The target was an RNA-binding S4 domain-containing protein from Thermotogota, possibly a single domain of it. Its binding site lay mainly along glutamate-rich strands near the C-terminus, together with the end of an early helix and the loop after it.

Target sequence: MRLDKFLKINRIIKRRTLAKDAIDKGFVLKNGKKAKPSSEVNYGDEIQINFANRTIVIKVIENMEVEVIREEKSDN

The binder was an antibody Fv with a heavy chain (HC) and a light chain (LC): VH: EVQLVESGGGLVQPGKSLKLSCEASGFDFSIYIMHWVRQAPGRGLESVAYITSRGLTTKYADAVKGRFTVSRDNAKNLLFLQMNILKSEDTAMYYCARLEGAGLYWGQGTMVTVSS VL: DIQMTQSPSSLPASLGDRVTINCQASQDIEGYLNWYQQKPGKAPKLLIYYADRLADGVPSRFSGSGSGRDSSFTISSLESEDIGSYYCQQSYKKPYTFGPGTKLEIK

The two are predicted to dock like this:
């Protein structure tokens, strides 16, 4: 499954165009590396999303669902 | 502020059914795995069920499998536990919990008493 | 399922004591272990997560450590408000499982 679709389906980033933009700008890391909107998402991948006011890290679990494993509020 | 508020507990006869609800607020409910955990009076904590963020996977403790059903309504920020064929050993405080991420949160619980 | 054991089951202590509670999992849990405090009639309250991380708003007298199967929880100087039950919980593999608890009492 494409990373941009994965983020939209799981409501991590609600609009696919916003997900593509965030990935292209380097706000989304897959297994610690910058990814492409088309990057393949696999079971057990860790995806970090750097929002303006917080960072979340999700793990890809069965059925292409998410487990939020870390969440940090942005630095002041 | 994260809040979890359980409801629907009460006194019920063995063999009857009861549906618990949990209303979530203060976080994006739709992206979190949610748990039901129970505690019998004077006893320890026991995981009952969990449901994944989109509800595509549900899992149950052996003691409740086939009798209990966990579900969620992400549009309304609600978690449910349908408890069928209740037994005296199901008597417990039932907690709604978010047990993943940086913050771990519990509701205050709703008491279920199964007695003749 | 991962079995959790906890010792001691009951722990009488004096104010100001250093208190230690031990927890063991049936397999390596890679530091995915939480500690909760529970007061009578109240929901569990998170104290420590990921073996050694202090939860927000928790006093610094509480600490945790652990690796592999073994974890410990410490109160450096016991205070009267620390009375209650303490539970470890593995968060490594679902279903998450809990230790049987330690009842901490002031003697």
């Amino acid at each position: 499954m494409r990373l941009d679709k994965f983020l939209k389906i799981n409501r991590i980033i609600k609009r696919r165009t916003l997900a593509k933009d965030a990935i292209d700008k380097g706000f989304v890391l897959k297994n610690g590396k910058k990814a492409k909107p088309s990057s393949e998402v696999n079971y057990g991948d860790e995806i970090q999303i750097n929002f303006a006011n917080r960072t979340i890290v999700i793990k890809v679990i069965e059925n292409m669902e998410v487990e939020v494993i870390r969440e940090e509020k942005s630095d002041n | 502020e994260v809040q979890l508020v359980e409801s629907g507990g009460g006194l019920v006869q063995p063999g009857k059914s009861l549906k618990l609800s949990c209303e979530a607020s203060g976080f994006d409910f739709s992206i979190y795995i949610m748990h039901w955990v129970r505690q019998a009076p004077g006893r320890g904590l026991e995981s009952v069920a969990y449901i994944t963020s989109r509800g595509l996977t549900t899992k149950y403790a052996d003691a409740v499998k086939g009798r209990f059903t966990v579900s969620r309504d992400n549009a309304k920020n609600l978690l449910f536990l349908q408890m069928n064929i209740l037994k005296s050993e199901d008597t417990a405080m039932y907690y709604c919990a978010r047990l993943e991420g940086a913050g771990l949160y519990w509701g205050q619980g709703t008491m279920v008493t199964v007695s003749s | 399922d991962i079995q959790m054991t906890q010792s001691p089951s009951s722990l009488p202590a004096s104010l100001g004591d250093r208190v230690t509670i031990n927890c063991q999992a049936s397999q390596d849990i890679e530091g995915y272990l939480n500690w909760y405090q529970q007061k009578p009639g109240k929901a569990p309250k998170l104290l420590i997560y990921y073996a050694d991380r202090l939860a927000d708003g928790v006093p610094s007298r509480f600490s945790g450590s652990g690796s592999g199967r073994d974890s410990s929880f410490t109160i450096s100087s016991l205070e009267s408000e620390d009375i209650g039950s303490y539970y470890c919980q593995q968060s490594y593999k679902k279903p998450y499982t809990f230790g049987p608890g330690t009842k901490l009492e002031i003697k």

All structures and binding outcomes here were computational estimates, and none was measured. Numbering runs sequentially along each chain, and residues without an HC or LC label belong to the target.

At the start, CDR-H2 lay against I9, N10 and the stretch from E62 to E65. CDR-H1 and CDR-H3 met E67, V68 and E71, and CDR-L3 also reached E67. Each round was compared with the parent sequence, meaning the best design up to that point.

Round 1 changed L to V at HC position 56, where leucine had rested against N63 and E65 and hydrogen-bonded to E65 through its backbone. Predicted binding was sharply reduced. No reliable pose emerged, but valine branches close to the backbone and may have strained this turn of CDR-H2.

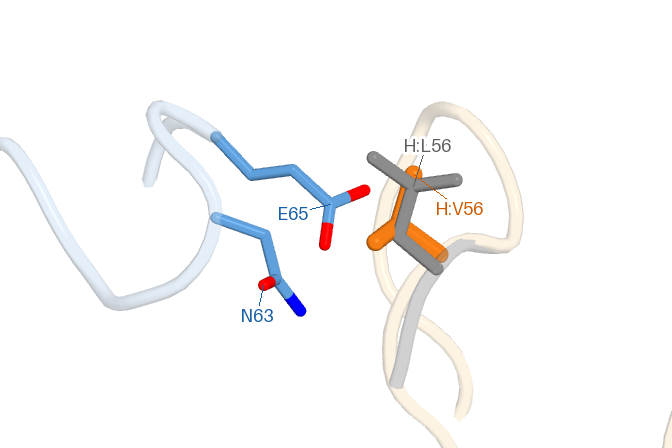
L to V at HC position 56 near N63 and E65, with the old side chain gray, the new one orange and target residues blue. Each close-up shows one of several predicted models, with close polar atoms joined by dashes; the discussion ignores those that don't recur across predictions.

Round 2 tried R to Y at HC position 54. The arginine had lain against I9, N10 and E65, hydrogen-bonding to N10 and the backbones of N63 and M64, while its own backbone bonded to E65. Predicted binding was greatly reduced, and the complex could not be modelled confidently. Tyrosine probably could not replace a flexible side chain whose hydrogen-bond donors bridged separate parts of the target.

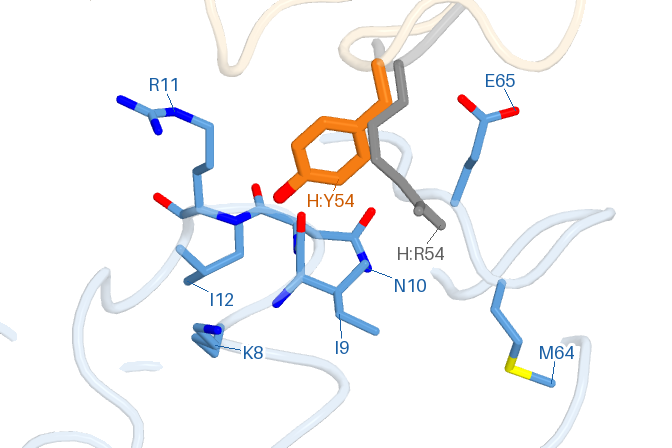
R to Y at HC position 54, with I9, N10, M64 and E65.

Round 3 combined four HC mutations: S to Y at position 30, Y to H at 32, R to S at 54 and G to R at 101. The serine had bonded to R11, the tyrosine had met V68 and E71, the arginine had bridged the site, and the glycine had paired backbones with V68. Predicted binding was severely reduced, leaving no dependable pose. Losing the arginine was a plausible cause, though no mutation was isolated.

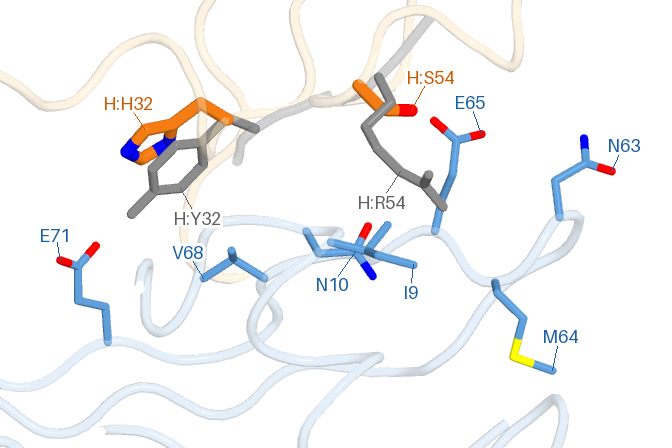
R to S at HC position 54 and Y to H at 32, with N10, E65, V68 and E71.

Round 4 changed I to V at HC position 31, S to R at HC 53, G to A at HC 101 and Y to H at LC 96. The isoleucine had touched I12 and V68, and the serine had grazed N10, E65 and V66. The glycine had bonded to V68 and the tyrosine to E67. Together they strongly reduced predicted binding. With the pose uncertain, the damage could not be traced.

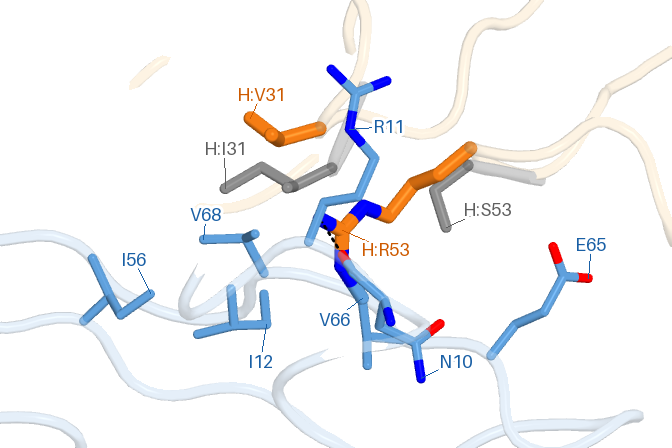
S to R at HC position 53 and I to V at 31, with N10, I12, E65 and V68.

Round 5 made four HC mutations: S to W at position 30, I to L at 31, T to D at 52 and S to H at 53. The first two positions had contacted R11, I12 and V68, the threonine had hydrogen-bonded to E65, and HC S53 had skimmed the surface. Predicted binding was markedly reduced, with no trustworthy pose. Aspartate beside E65 may have contributed through charge repulsion.

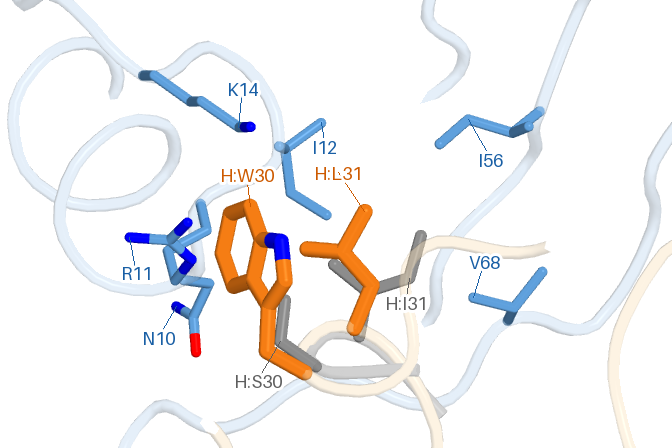
I to L at HC position 31 and S to W at 30, with R11, I12 and V68.

Round 6 changed D to N at LC position 52, a CDR-L2 residue with no stable target contact. Predicted binding improved, and the variant became the parent sequence. Asparagine made no lasting contact either, so contacts did not explain the gain. Removing a negative charge may have eased long-range repulsion from the acidic site.

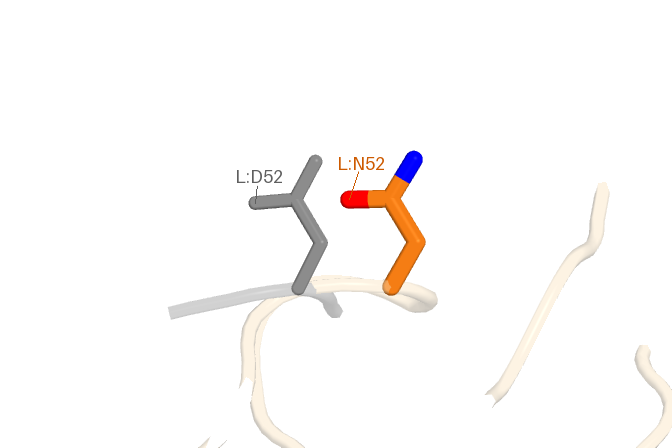
D to N at LC position 52, with no target residue close enough to draw.

Round 7 tested L to S at HC position 56, where leucine leaned on N63 and E65. Predicted binding was reduced. Serine touched and hydrogen-bonded to both, and HC S53 gained bonds to E65, but HC T52 lost its packing there. Extra hydrogen bonds need not pay, since polar groups must shed water to form them. Like the valine result, this suggested that leucine's shape mattered.

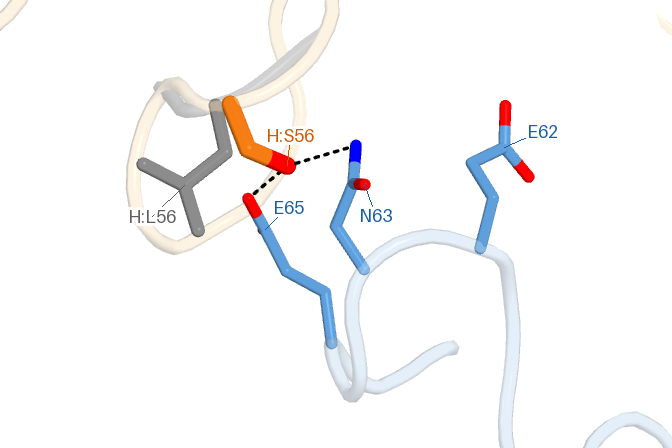
L to S at HC position 56, with E62, N63 and E65.

Round 8 changed I to L at HC position 31, which had nestled against I12 and V68. Predicted binding was essentially unchanged, and the parent sequence stayed. Leucine kept I12 but lost V68, while HC S53 gained a bond to the V66 backbone and HC T52 lost packing on E65. These shifts may have roughly cancelled.

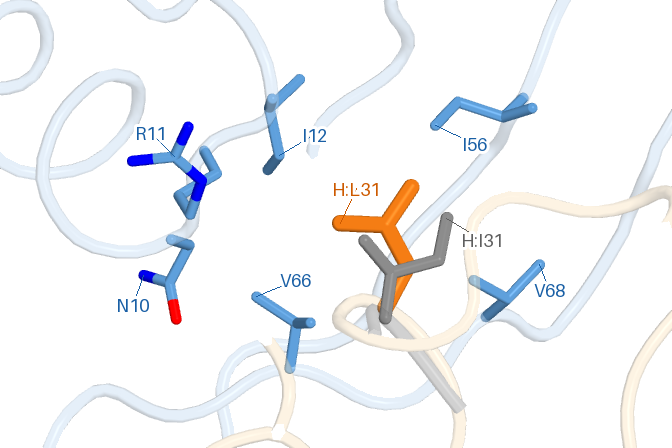
I to L at HC position 31, with I12, V66 and V68.

Round 9 introduced S to D at HC position 53, where serine only brushed E65 and V66. This reduced predicted binding drastically and left no reliable pose. A carboxylate so near E65 was probably repelled, which suggests that even a lightly touching position can be sensitive to charge.

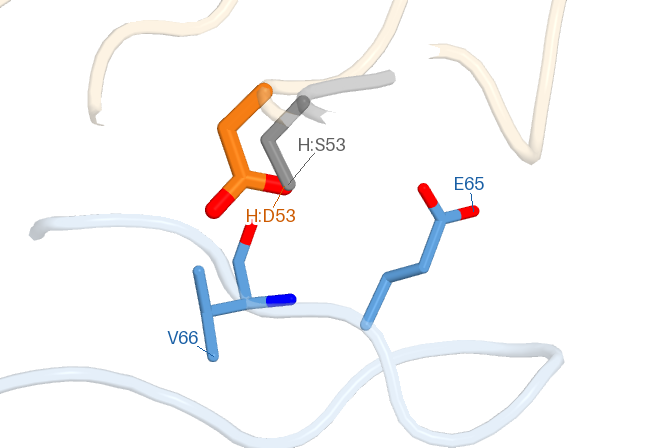
S to D at HC position 53, with E65 and V66.

Round 10 changed K to R at LC position 94, whose lysine formed a salt bridge with E67. Predicted binding was improved, and the mutation joined the parent sequence. Arginine kept the same bridge. Its broad, flat guanidinium group may have paired with the carboxylate in a better geometry.

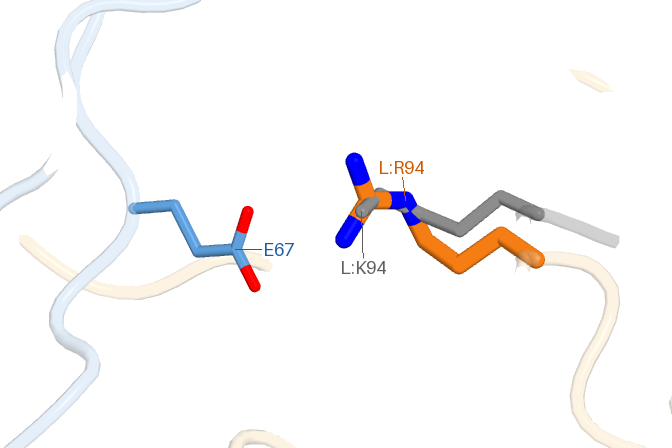
K to R at LC position 94, with E67.

Round 11 altered the HC by Y to I at position 32, R to H at 54, L to Y at 56 and T to N at 57. The tyrosine had met V68 and E71, the arginine had linked N10 to the N63 region, the leucine had covered N63 and E65, and the threonine had bonded to N63. Predicted binding was heavily reduced and the pose became uncertain, perhaps because so much of the CDR-H2 surface changed at once.

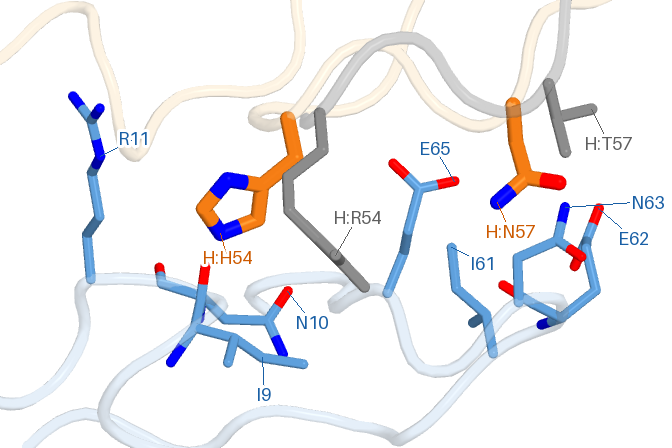
R to H at HC position 54 and T to N at 57, with N10, E62, N63 and E65.

Round 12 tried E to K at LC position 30, in CDR-L1, which had no persistent target contact. Predicted binding remained about unchanged, so the mutation was not kept. Lysine also found no partner. Making the binder more positive was evidently not enough in itself.

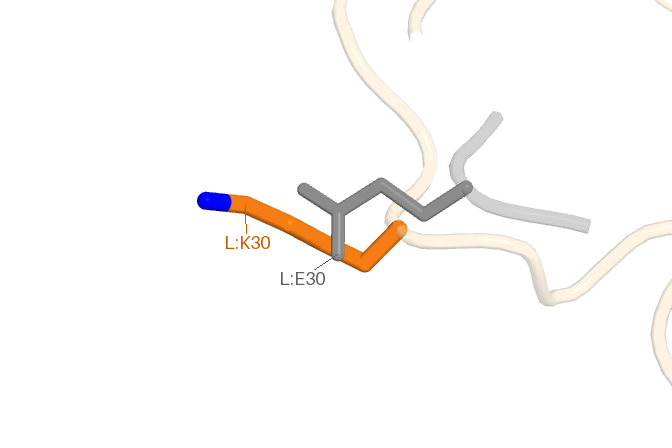
E to K at LC position 30, with no target residue in drawing range.

Round 13 changed Y to V at HC position 32, where tyrosine lay on V68 and hydrogen-bonded to E71. The mutation reduced predicted binding. Valine made no consistent contact and HC A102 lost its packing on E71, although HC R98 gained a salt bridge there. Valine presumably lacked the reach and the hydroxyl for this position.

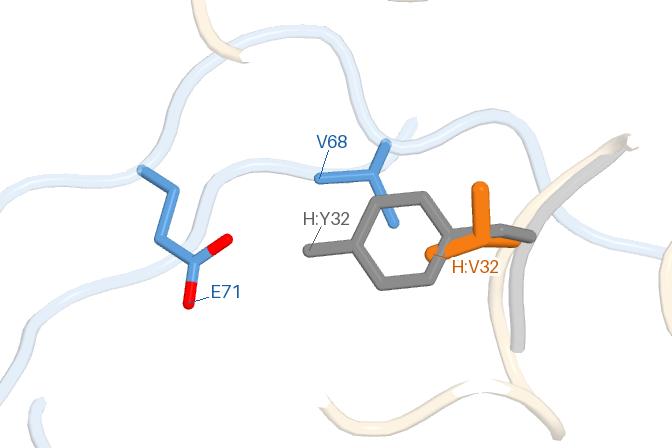
Y to V at HC position 32, with V68 and E71.

Round 14 tested T to I at HC position 57, whose threonine hydrogen-bonded to N63. Predicted binding was steeply reduced. Isoleucine lost that bond and pressed against E62 instead. Trading a polar partnership for a hydrocarbon beside a charged group was the likely cost.

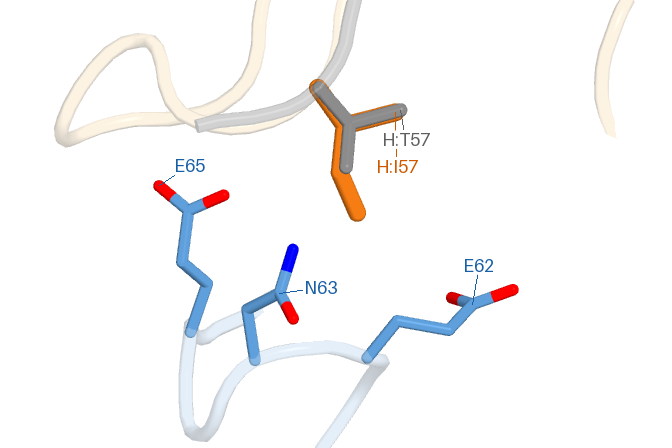
T to I at HC position 57, with E62, N63 and E65.

Round 15 combined G to R at HC position 103 with three LC mutations: E to K at position 30, K to E at 93 and P to L at 95. None of the old residues had touched the target consistently. Predicted binding improved, and all four entered the parent sequence.

The new arginine only grazed I69, and the three LC residues still lacked stable contacts. However, HC L99 now lay against E67, and HC E100 touched R70 and bonded to the E71 backbone. HC L56 lost its backbone bond to E65, and HC A102 its packing on E71. CDR-H3 may have settled into a better fit, but no single mutation could be credited, and the one at LC position 30 had been neutral alone.

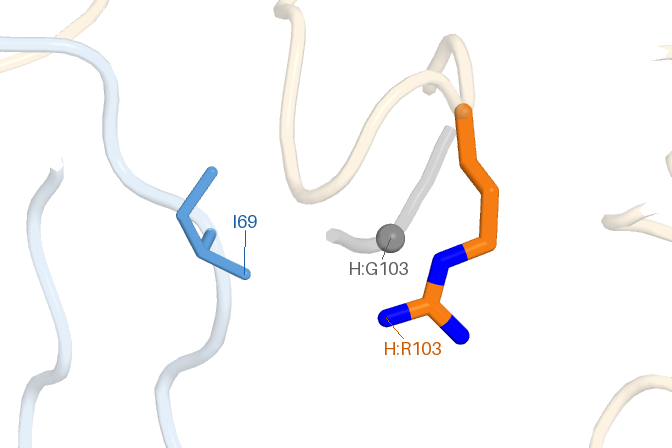
G to R at HC position 103, with I69.

Round 16 changed S to T at LC position 91, which had no regular contact with the target. Predicted binding was effectively unchanged, and the parent sequence was retained. Threonine did not engage the target either, so its extra methyl group seemed merely tolerated.

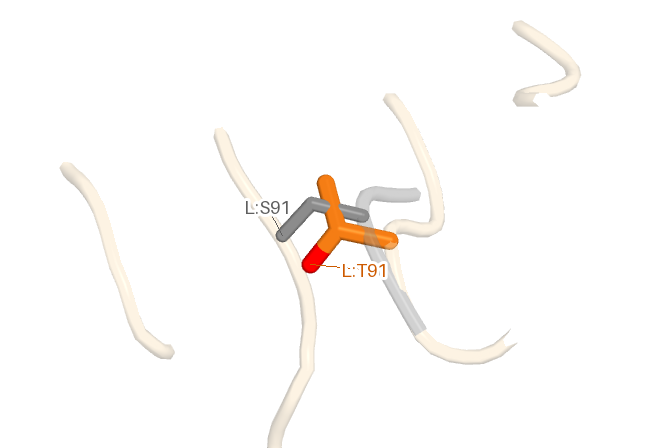
S to T at LC position 91, with no target residue near enough to show.

Round 17 brought four HC mutations: S to R at position 30, I to T at 31, R to I at 54 and T to H at 57. In that order, the old residues had brushed R11, covered I12 and V68, spanned N10 and the N63 region, and bonded to N63. Predicted binding was greatly reduced, without a credible pose. Positions 54 and 57 of the HC were likely contributors, as each had been sensitive when mutated alone.

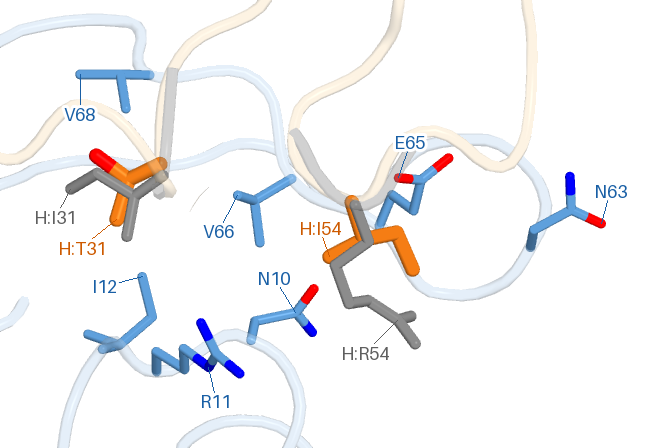
R to I at HC position 54 and I to T at 31, with N10, I12, E65 and V68.

Round 18 changed the HC by S to A at position 30, I to E at 33, S to N at 53 and G to D at 55. Both serines had touched the target only lightly, the isoleucine had rested on E67, and the glycine backbone had bonded to E65. Predicted binding was sharply reduced, and no pose was convincing. New acids beside E67 and E65 plausibly caused repulsion, though their effects were not separated from the rest.

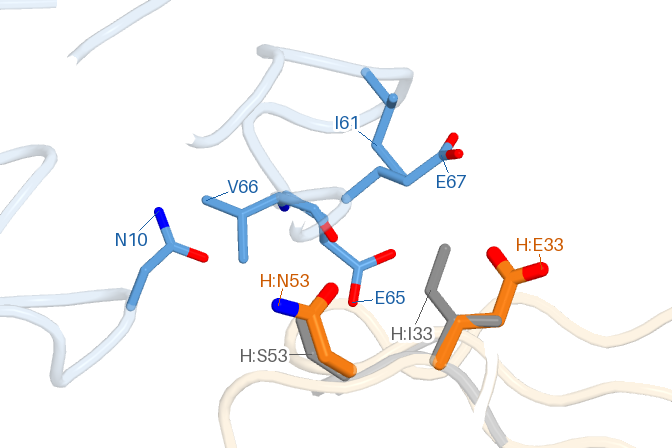
S to N at HC position 53 and I to E at 33, with N10, E65, V66 and E67.

The best design overall came from round 15, with a confidently modelled interface and predicted binding greatly improved over the start. It carried G to R at HC position 103 and, on the LC, E to K at position 30, D to N at 52, K to E at 93, K to R at 94 and P to L at 95.

Final sequence: VH: EVQLVESGGGLVQPGKSLKLSCEASGFDFSIYIMHWVRQAPGRGLESVAYITSRGLTTKYADAVKGRFTVSRDNAKNLLFLQMNILKSEDTAMYYCARLEGARLYWGQGTMVTVSS VL: DIQMTQSPSSLPASLGDRVTINCQASQDIKGYLNWYQQKPGKAPKLLIYYANRLADGVPSRFSGSGSGRDSSFTISSLESEDIGSYYCQQSYERLYTFGPGTKLEIK

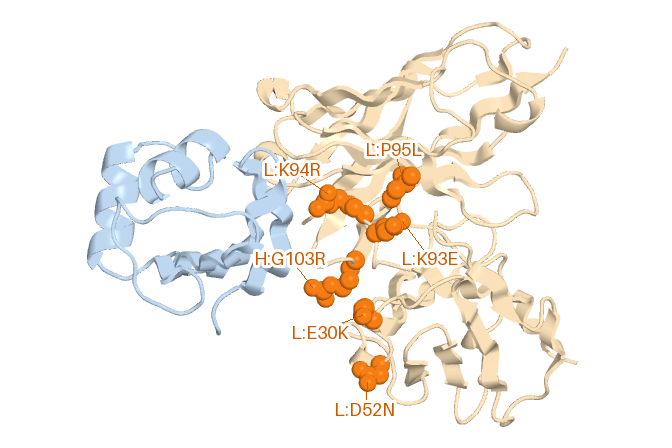
The final complex, with the target pale blue, the binder pale orange and side chains that differ from the start as orange spheres.

Against this target, the predictions favored an interface carried mainly by the HC. In CDR-H2, that meant arginine at position 54 to link N10 with the N63 and M64 backbones, leucine at 56 to cover N63 and E65, and threonine's hydroxyl at 57 for N63. HC T52 and HC G55 bonded to E65, and HC G101 paired backbones with V68 and I69, though none of these was mutated alone. In CDR-H1, the models accepted isoleucine or leucine at position 31 against I12 and preferred tyrosine at 32 for V68 and E71.

On the LC, they favored arginine at position 94, which bridged both E62 and E67 in the final model, and neutral asparagine over aspartate at 52. They disfavored acids near the target's glutamates, most clearly at HC position 53, as well as smaller side chains at HC 32 and HC 56 and a hydrophobic one at HC 57. Predicted gains came from preserving the HC core while adjusting a salt bridge and the residues around the interface.